# Shaping a minibinder against a bacterial PilZ domain-containing protein

The starting design was a helical minibinder of 94 residues, modelled against a bacterial PilZ domain-containing protein.

Target: MFEAKRRFQRIRTDAEAKISAPIMGGVPDKARVGELGLGGCLFHTEERIGVGRMFMLYLNLAGREVSAVVKILYDYVNEDGMVCSGAEFLDVEDEDLAVLTGFIDKHVSGTPATLN

Starting binder: MRRASSEAIDRFFEALAESFRRFLAESRRRGKPLSPTRKAILLLFMADELAEREGIDLEEVRDRVRDLVRAILGPSDDALYDRVFRIFDRYRRR

Predicted complex (target, then binder):
Amino acid sequence: MFEAKRRFQRIRTDAEAKISAPIMGGVPDKARVGELGLGGCLFHTEERIGVGRMFMLYLNLAGREVSAVVKILYDYVNEDGMVCSGAEFLDVEDEDLAVLTGFIDKHVSGTPATLN
Amino acid sequence: MRRASSEAIDRFFEALAESFRRFLAESRRRGKPLSPTRKAILLLFMADELAEREGIDLEEVRDRVRDLVRAILGPSDDALYDRVFRIFDRYRRR
């Protein structure tokens, strides 16, 4: 499984996450990650963070915490009034990247060849 | 373009140091201290965001910010330093 194509796969999930922002962050906000890939995620929060913002995201993936430096690329409000943010991972350390890869691979391995 | 006053530059570095120190303290409270690479990346983006708020051209303070990054990375290889600035240059323009 050495093909670069896996790096761009995204899975649907429901993972707890916490946000720690360097400039605007007093108290870390909670988030829920609904889509996850090796290069980023889609998560929702009760309040808008803002496009272009950069912060630490701590994801709980089946009891294992992964952290990443992220940047918000876009956001929108969903039908439930939650703010959904699409974020790119700017930095994920090798140990966490291995956890993330394994989590995504388990999800993809159980999925039929058609999409997901 | 307009040059920032000496006092504005001093306030910038005081605010940057204060914000960075607070953020590092919060990360330690989580039991997850940041790696030097991650500290350097976050410092650069904090500096960029703070410079924008204060109306300071980041190029006027770049040499001192670069020195801070080098201090954080330690006697590190130049490849790590270059990677940090490549990430910064790539993402600050989006």

All structures and outcomes described here were computed, and none was measured in an assay.

The binder lay across the target's strands and adjoining loops. From helix 2, I41, L42, F45 and M46 covered a largely nonpolar patch that included target P22, I23, M54, M56, V69 and L90. Binder F23 and L34 also rested on target M56. Binder R38 hydrogen-bonded to target S67 and, like binder R83, formed a salt bridge with target D91. At the edges, binder K32 paired with target E65, and binder Y91 met target K71, E88 and L90.

Each design was made from the best one so far, called the current lead, and compared with it. Changes always refer to binder residues.

## 1. L42F + E60Q + R94K

Once these changes were made, the predicted interaction was greatly strengthened. In helix 2, L42 had reached only target M56 and V69. Phenylalanine kept both and added P22, M54 and F55, suggesting that its broad ring filled nonpolar space that leucine had left open. Neither Q60 in helix 3 nor the terminal K94 held a steady contact. F42 was thus the likeliest contributor, although it was not tested alone. This design became the current lead.

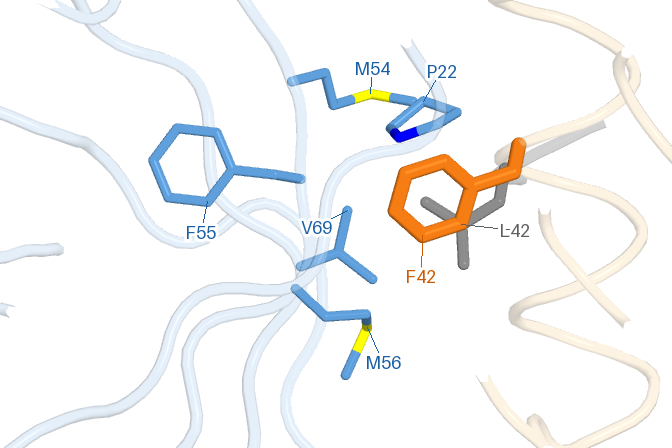
L42F among target P22, M54, F55, M56 and V69, with the old side chain in gray, the new one in orange and target residues in blue. In every panel, a dashed line is a polar contact in that particular model; the text goes by what most predictions agree on, which may be fewer bonds.

## 2. K32I

With K32I, predicted affinity fell far below that of the current lead. In the loop after helix 1, lysine had lain against target Y58 and formed a salt bridge with E65. Isoleucine still touched Y58 but could offer the carboxylate nothing. A short, branched hydrocarbon seemed a poor match for this partly polar edge.

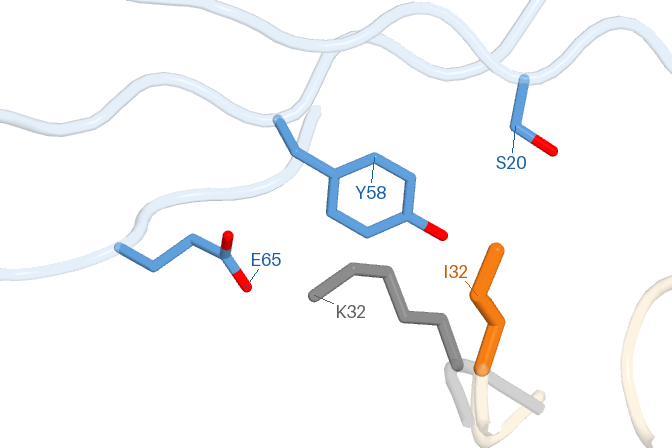
K32I beside target S20, Y58 and E65.

## 3. F23L + K32Y + F42L

The computed verdict on this combination was sharply reduced binding. Leucine at 42 fell back to target M56 and V69, while leucine at 23, in helix 1, kept target P22 but lost A21. Y32 replaced the salt bridge to target E65 with a hydrogen bond and left Y58. Removing two rings from the nonpolar patch plausibly explained the loss, but the three effects could not be separated.

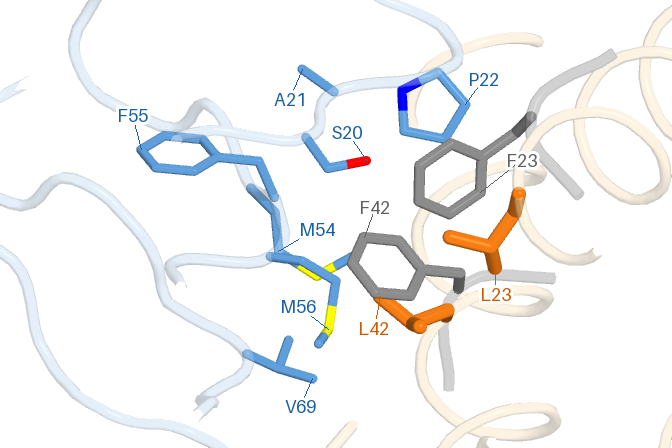
F42L and F23L near target A21, P22, M54, F55, M56 and V69.

## 4. R38K + I41L + R90Q

This variant was expected to bind much more weakly than the current lead. At 38, in helix 2, lysine formed salt bridges with target D91 and E93 but lost arginine's hydrogen bonds to the side chain and backbone of S67. L41 only grazed target M54 and D91, against which isoleucine had packed. Position 90, in helix 4, had no steady contact before or after. Binder K32 also lost its partners, so the damage may have been spread over several sites.

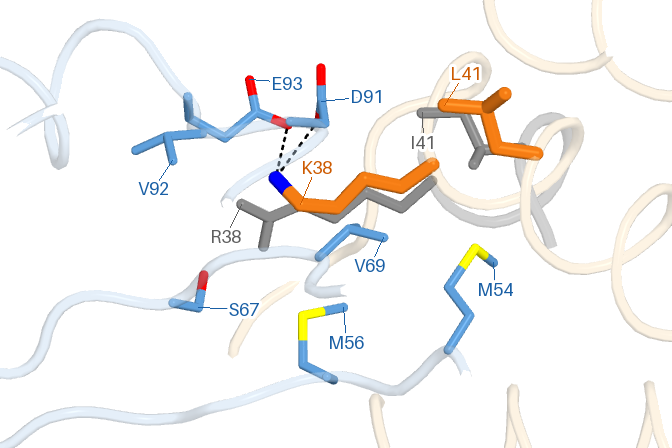
R38K and I41L with target M54, M56, S67, D91 and E93.

## 5. F42Y

Adding one hydroxyl through F42Y severely undermined the modelled interaction. Tyrosine hydrogen-bonded to the backbone of target S20 and M56, but no longer packed against P22, M54 or V69. Binder L34 lost target M56 as well. Accommodating the hydroxyl apparently shifted the ring from its nonpolar seat, and the new hydrogen bonds did not repay that cost.

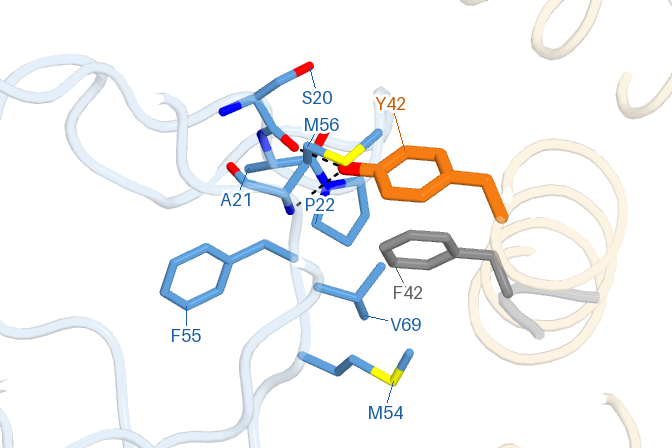
F42Y among target S20, P22, M54, F55, M56 and V69.

## 6. R38Y + F45I + E49W

Predicted affinity was greatly diminished by these three changes in helix 2. Y38 stayed against target M56 and V69 and hydrogen-bonded to D91 and the E93 backbone, but gave up the salt bridge and the bonds to S67. I45 kept target M54 and lost L90. W49, for all its size, merely brushed target I23, as glutamate had. Either the altered polar network or the smaller side chain at 45 could have been responsible.

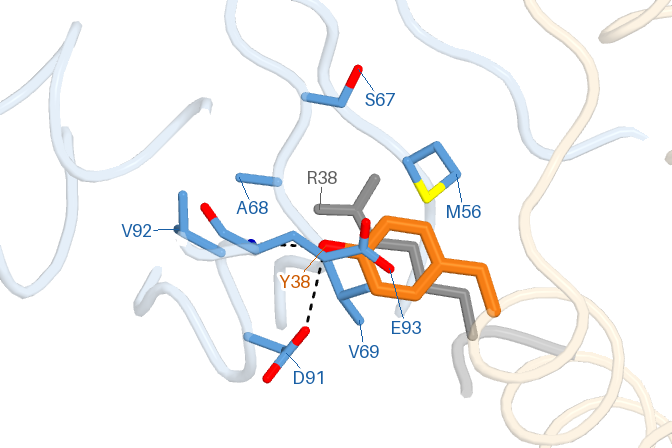
R38Y with target M56, S67, V69, D91 and E93.

## 7. R30Y

For R30Y, the prediction was essentially unchanged binding. In helix 1, arginine had only skimmed target I19, S20 and D29, whereas tyrosine packed against K18, S20 and Y58. Meanwhile, binder K32 lost both target Y58 and its salt bridge with E65. One set of contacts may simply have replaced another, which also suggested that this salt bridge was not indispensable. The change was not kept.

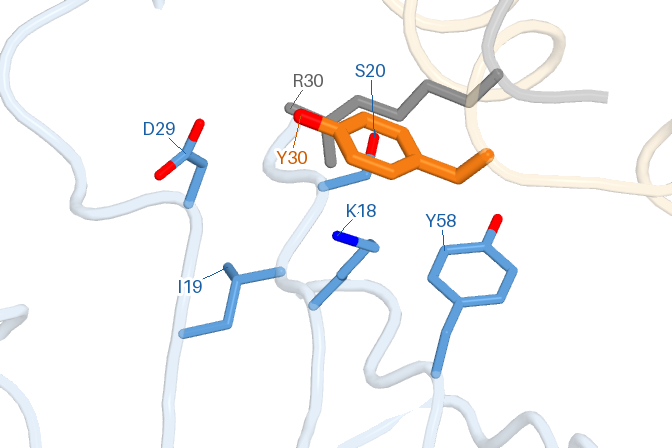
R30Y near target K18, I19, S20, D29 and Y58, with the old binder superimposed on the new pose.

## 8. F45Y

The F45Y variant was predicted to bind more strongly than the current lead. Phenylalanine had packed against target M54 and L90. Tyrosine kept M54, exchanged L90 for P22 and I23, and hydrogen-bonded to the M54 backbone. In helix 4, binder R90 gained a salt bridge with target E88, while binder Y91 lost some packing.

The substitution that had been costly at 42 thus helped one helical turn away, probably because here the hydroxyl found a partner while the ring stayed well packed. This design became the current lead.

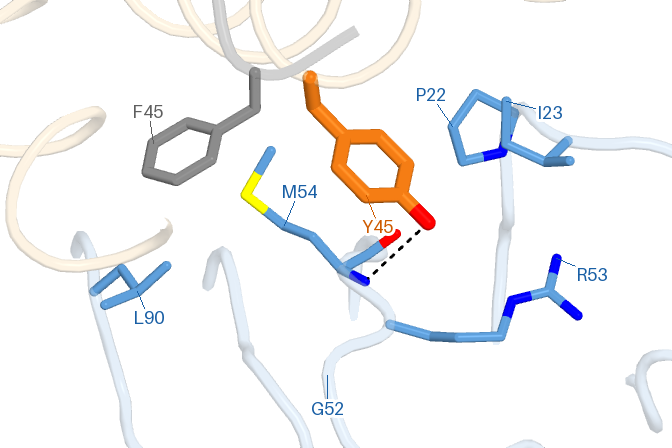
F45Y beside target P22, I23, M54 and L90.

## 9. R38Q + F42V + M46I

Once these changes were introduced, the modelled interaction was much weaker. Q38 retained only target V69 and a hydrogen bond to D91. V42 touched P22 alone, abandoning the rest of phenylalanine's site. Further along helix 2, I46 added target I23 to methionine's contact with P22. Shrinking two central side chains probably outweighed anything gained there.

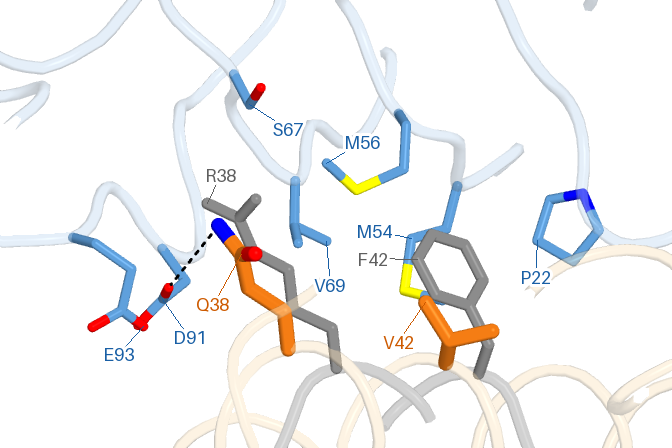
R38Q and F42V with target P22, M54, M56, S67, V69 and D91.

## 10. K94R

Restoring the original terminal arginine left predicted affinity about where it was. Lysine had made glancing contact with target K71, and arginine did little more with K71, L73 and E88. This indifference suggested that R94K had contributed little to design 1. The current lead kept K94.

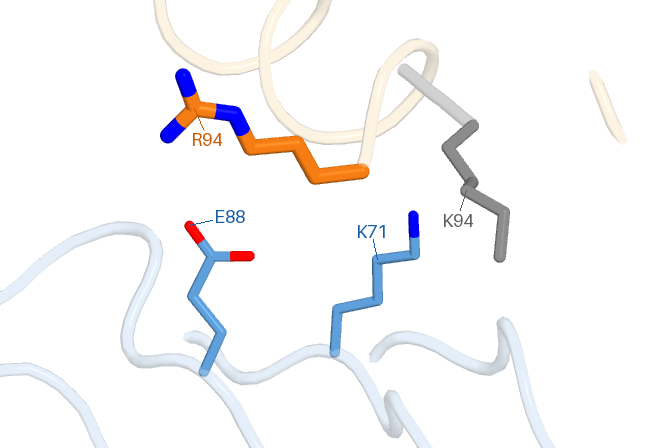
K94R near target K71 and E88, with the old binder superimposed on the new pose.

## 11. R38Y

The verdict on R38Y alone was little change in predicted binding. Tyrosine lost the bonds to target S67 and the salt bridge with D91, but packed against M56, V69, D91 and E93 and hydrogen-bonded to D91. A large ring with a polar tip could apparently stand in for arginine. This cast suspicion on the other changes in design 6, though that design had lacked Y45. R38 was retained.

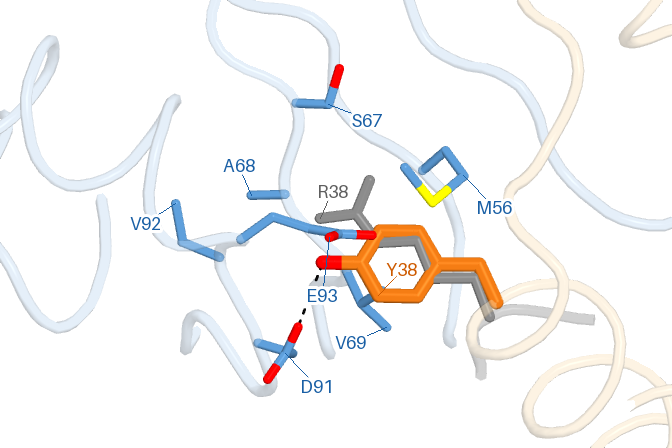
R38Y against target M56, S67, V69, D91 and E93.

## 12. K32Y + R38K + M46L

This variant was expected to bind on a par with the current lead. Y32 packed against target K18, Y58 and E65, with a hydrogen bond to E65 replacing the salt bridge. K38 again lost S67 while pairing with target D91 and E93, and L46 touched target I23 as well as P22. K32Y and R38K had each appeared in a much weaker design, so neither was ruinous in every setting, although gains and losses may have cancelled here. None of the changes was carried forward.

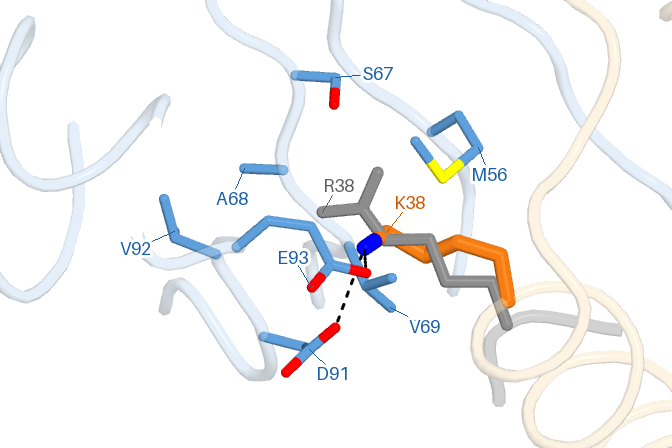
R38K with target M56, S67, V69, D91 and E93.

## 13. R93N

With R93N in place, the predicted interaction was largely preserved. In the binder's tail, R93 had hydrogen-bonded through its backbone to target K71, while asparagine made no steady contact. A bond from a presumably mobile chain end seemed to be worth little. The current lead stood.

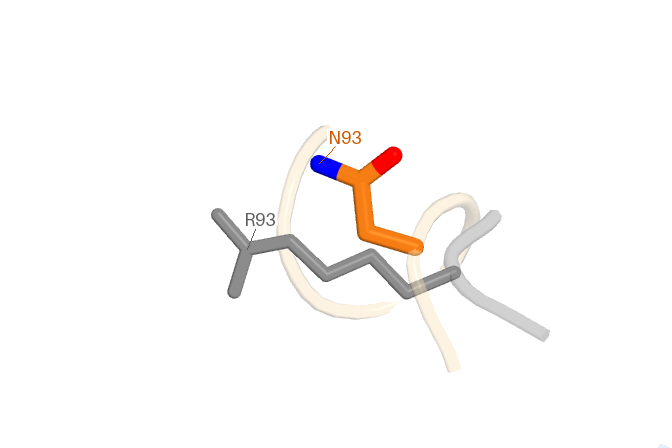
R93N, with no target residue close enough to be drawn.

## 14. L34A

Predicted affinity dropped steeply with L34A. From the loop before helix 2, leucine had packed against target M56, whereas alanine lost that contact and only grazed E93. Nearby, binder K32 lost target Y58 and E65, and binder R30 came close to the like charge of target K18. Leucine probably both covered M56 and held the loop in position, giving it more weight than its single partner suggested.

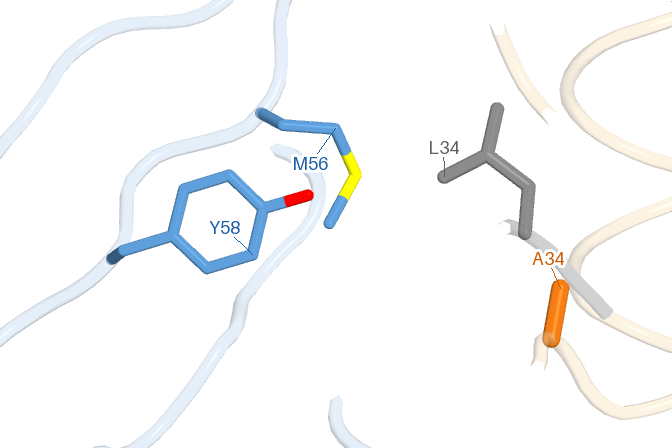
L34A near target M56 and Y58.

## 15. Y45V + R53Y + Y91I

The computed verdict on these changes was much weaker binding. V45 still touched target M54 but lost P22, I23 and the backbone hydrogen bond. In helix 4, I91 kept target M54 and its backbone bond to K71, trading packing on K71 for L90. Binder position 53, in helix 2, had no steady contact either way. Binder I41 and F42 also lost target M54. Removal of the ring at 45 was the likeliest cause, in keeping with design 6, but it was not isolated.

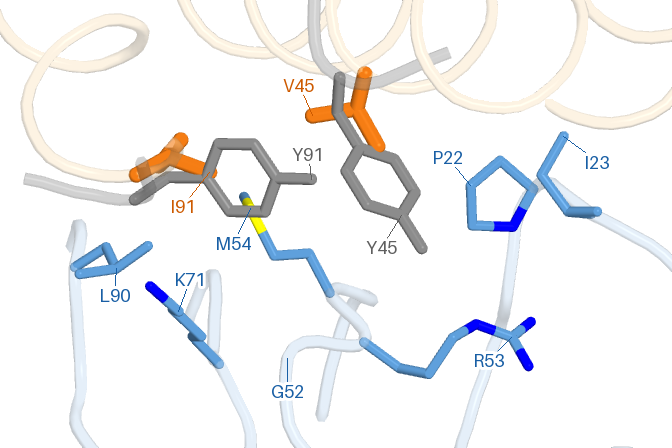
Y91I and Y45V with target P22, I23, M54, K71 and L90.

## 16. K32W + M46I + R53L

This variant was predicted to bind more strongly than the current lead. W32 lay across target K18, S20 and Y58 and hydrogen-bonded to E65 in place of lysine's salt bridge. Tryptophan offers both a broad surface and a hydrogen-bond donor, which plausibly suited this edge better than isoleucine had. I46 touched target P22 as methionine had, and L53 made no steady contact.

Elsewhere, binder S27 gained a hydrogen bond to target S20, and binder E49 reached target M24. The gain belonged to the three changes together, and all were carried into the new current lead.

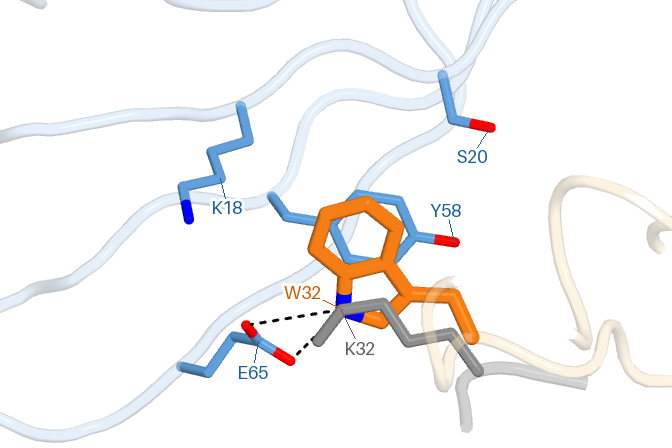
K32W against target K18, S20, Y58 and E65.

## 17. R38M + R83N + R90V

Once these three arginines were replaced, the predicted interaction was severely undermined. The binder could no longer be placed reliably, so no new contacts could be read. Previously, binder R38 and R83 had both paired with target D91, while binder R90 had paired with E88 and bonded to the backbone of F89 and L90. Stripping so much positive charge from opposite these acidic residues may have removed what oriented the binder.

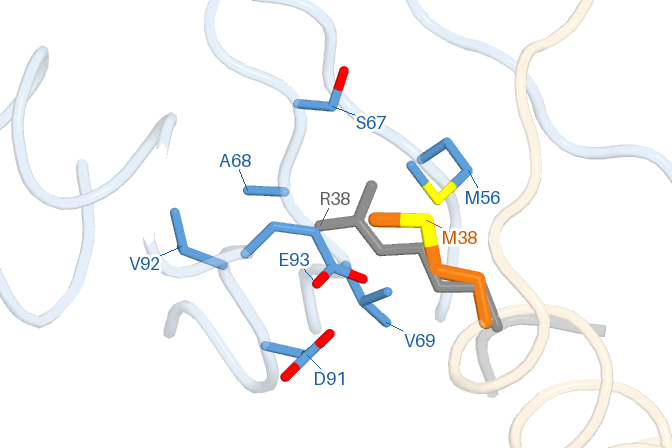
R38M near target M56, S67, V69, D91 and E93.

## 18. R22W + I41V + R90V

Predicted affinity was roughly retained with this combination. In helix 1, W22 extended arginine's contact with target I23 to P22 and M24. V41 kept target M54, and V90 kept L90 while losing the salt bridge and backbone bonds. Binder S27 and E49 lost their recent contacts. Unless the added packing masked a cost, R90V alone was unlikely to explain design 17. The current lead was unchanged.

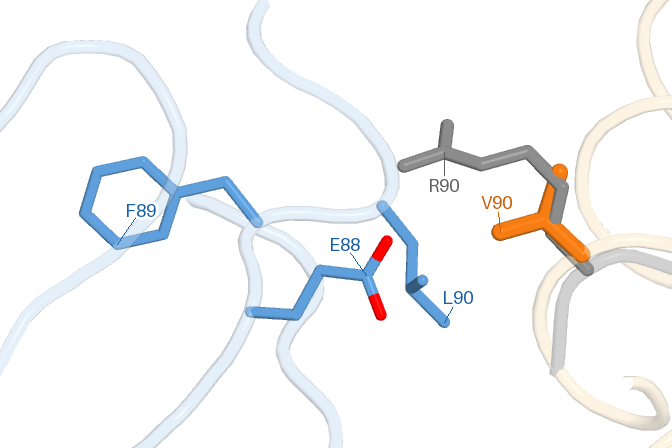
R90V beside target E88, F89 and L90.

## 19. W32R + R38Q + L73V

The verdict on this set was reduced predicted binding. R32 formed salt bridges with target E65 and D96 and bonded to the E65 backbone, but gave up tryptophan's packing on K18, S20 and Y58. Q38 touched target M56 and V69 without any of arginine's polar bonds. Position 73, in helix 3, stayed out of steady contact. The new ion pairs apparently could not cover the combined losses at 32 and 38.

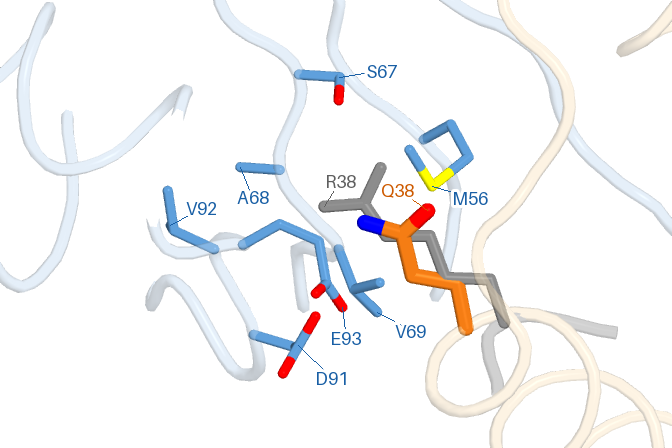
R38Q with target M56, S67, V69, D91 and E93.

## What the target wanted from a binder

Design 16 was the best overall, with a confidently modelled interface and far stronger predicted binding than the starting design. It carried K32W + L42F + F45Y + M46I + R53L + E60Q + R94K.

Final binder: MRRASSEAIDRFFEALAESFRRFLAESRRRGWPLSPTRKAIFLLYIADELAELEGIDLEQVRDRVRDLVRAILGPSDDALYDRVFRIFDRYRRK

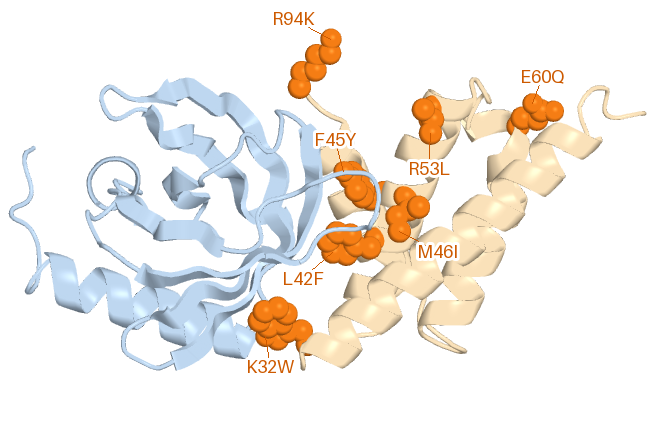
The whole final complex, with the target in pale blue, the binder in pale orange and side chains that differ from the start as orange spheres.

The predictions favored full coverage of the nonpolar patch around target P22, M54, M56 and V69. Binder position 42 did best with phenylalanine, and position 45 with tyrosine, whose hydroxyl could reach the target backbone. Leucine at 34 was worth keeping against target M56. At binder position 32, the best design used tryptophan, combining broad packing with a hydrogen bond to target E65.

Opposite target D91, the predictions favored a sizeable side chain with a polar tip at binder position 38. Arginine served, tyrosine matched it, and lysine was tolerated in one combination. Binder R83 supplied a second charge there, though its role was never isolated. Binder positions 93 and 94 mattered little.

The single changes to avoid, by these predictions, were tyrosine at 42, alanine at 34 and isoleucine at 32. Smaller aliphatic residues at 42 or 45, and glutamine or methionine at 38, appeared only in weaker combinations. Extra hydrogen bonds or salt bridges were not favored when they came at the expense of packing.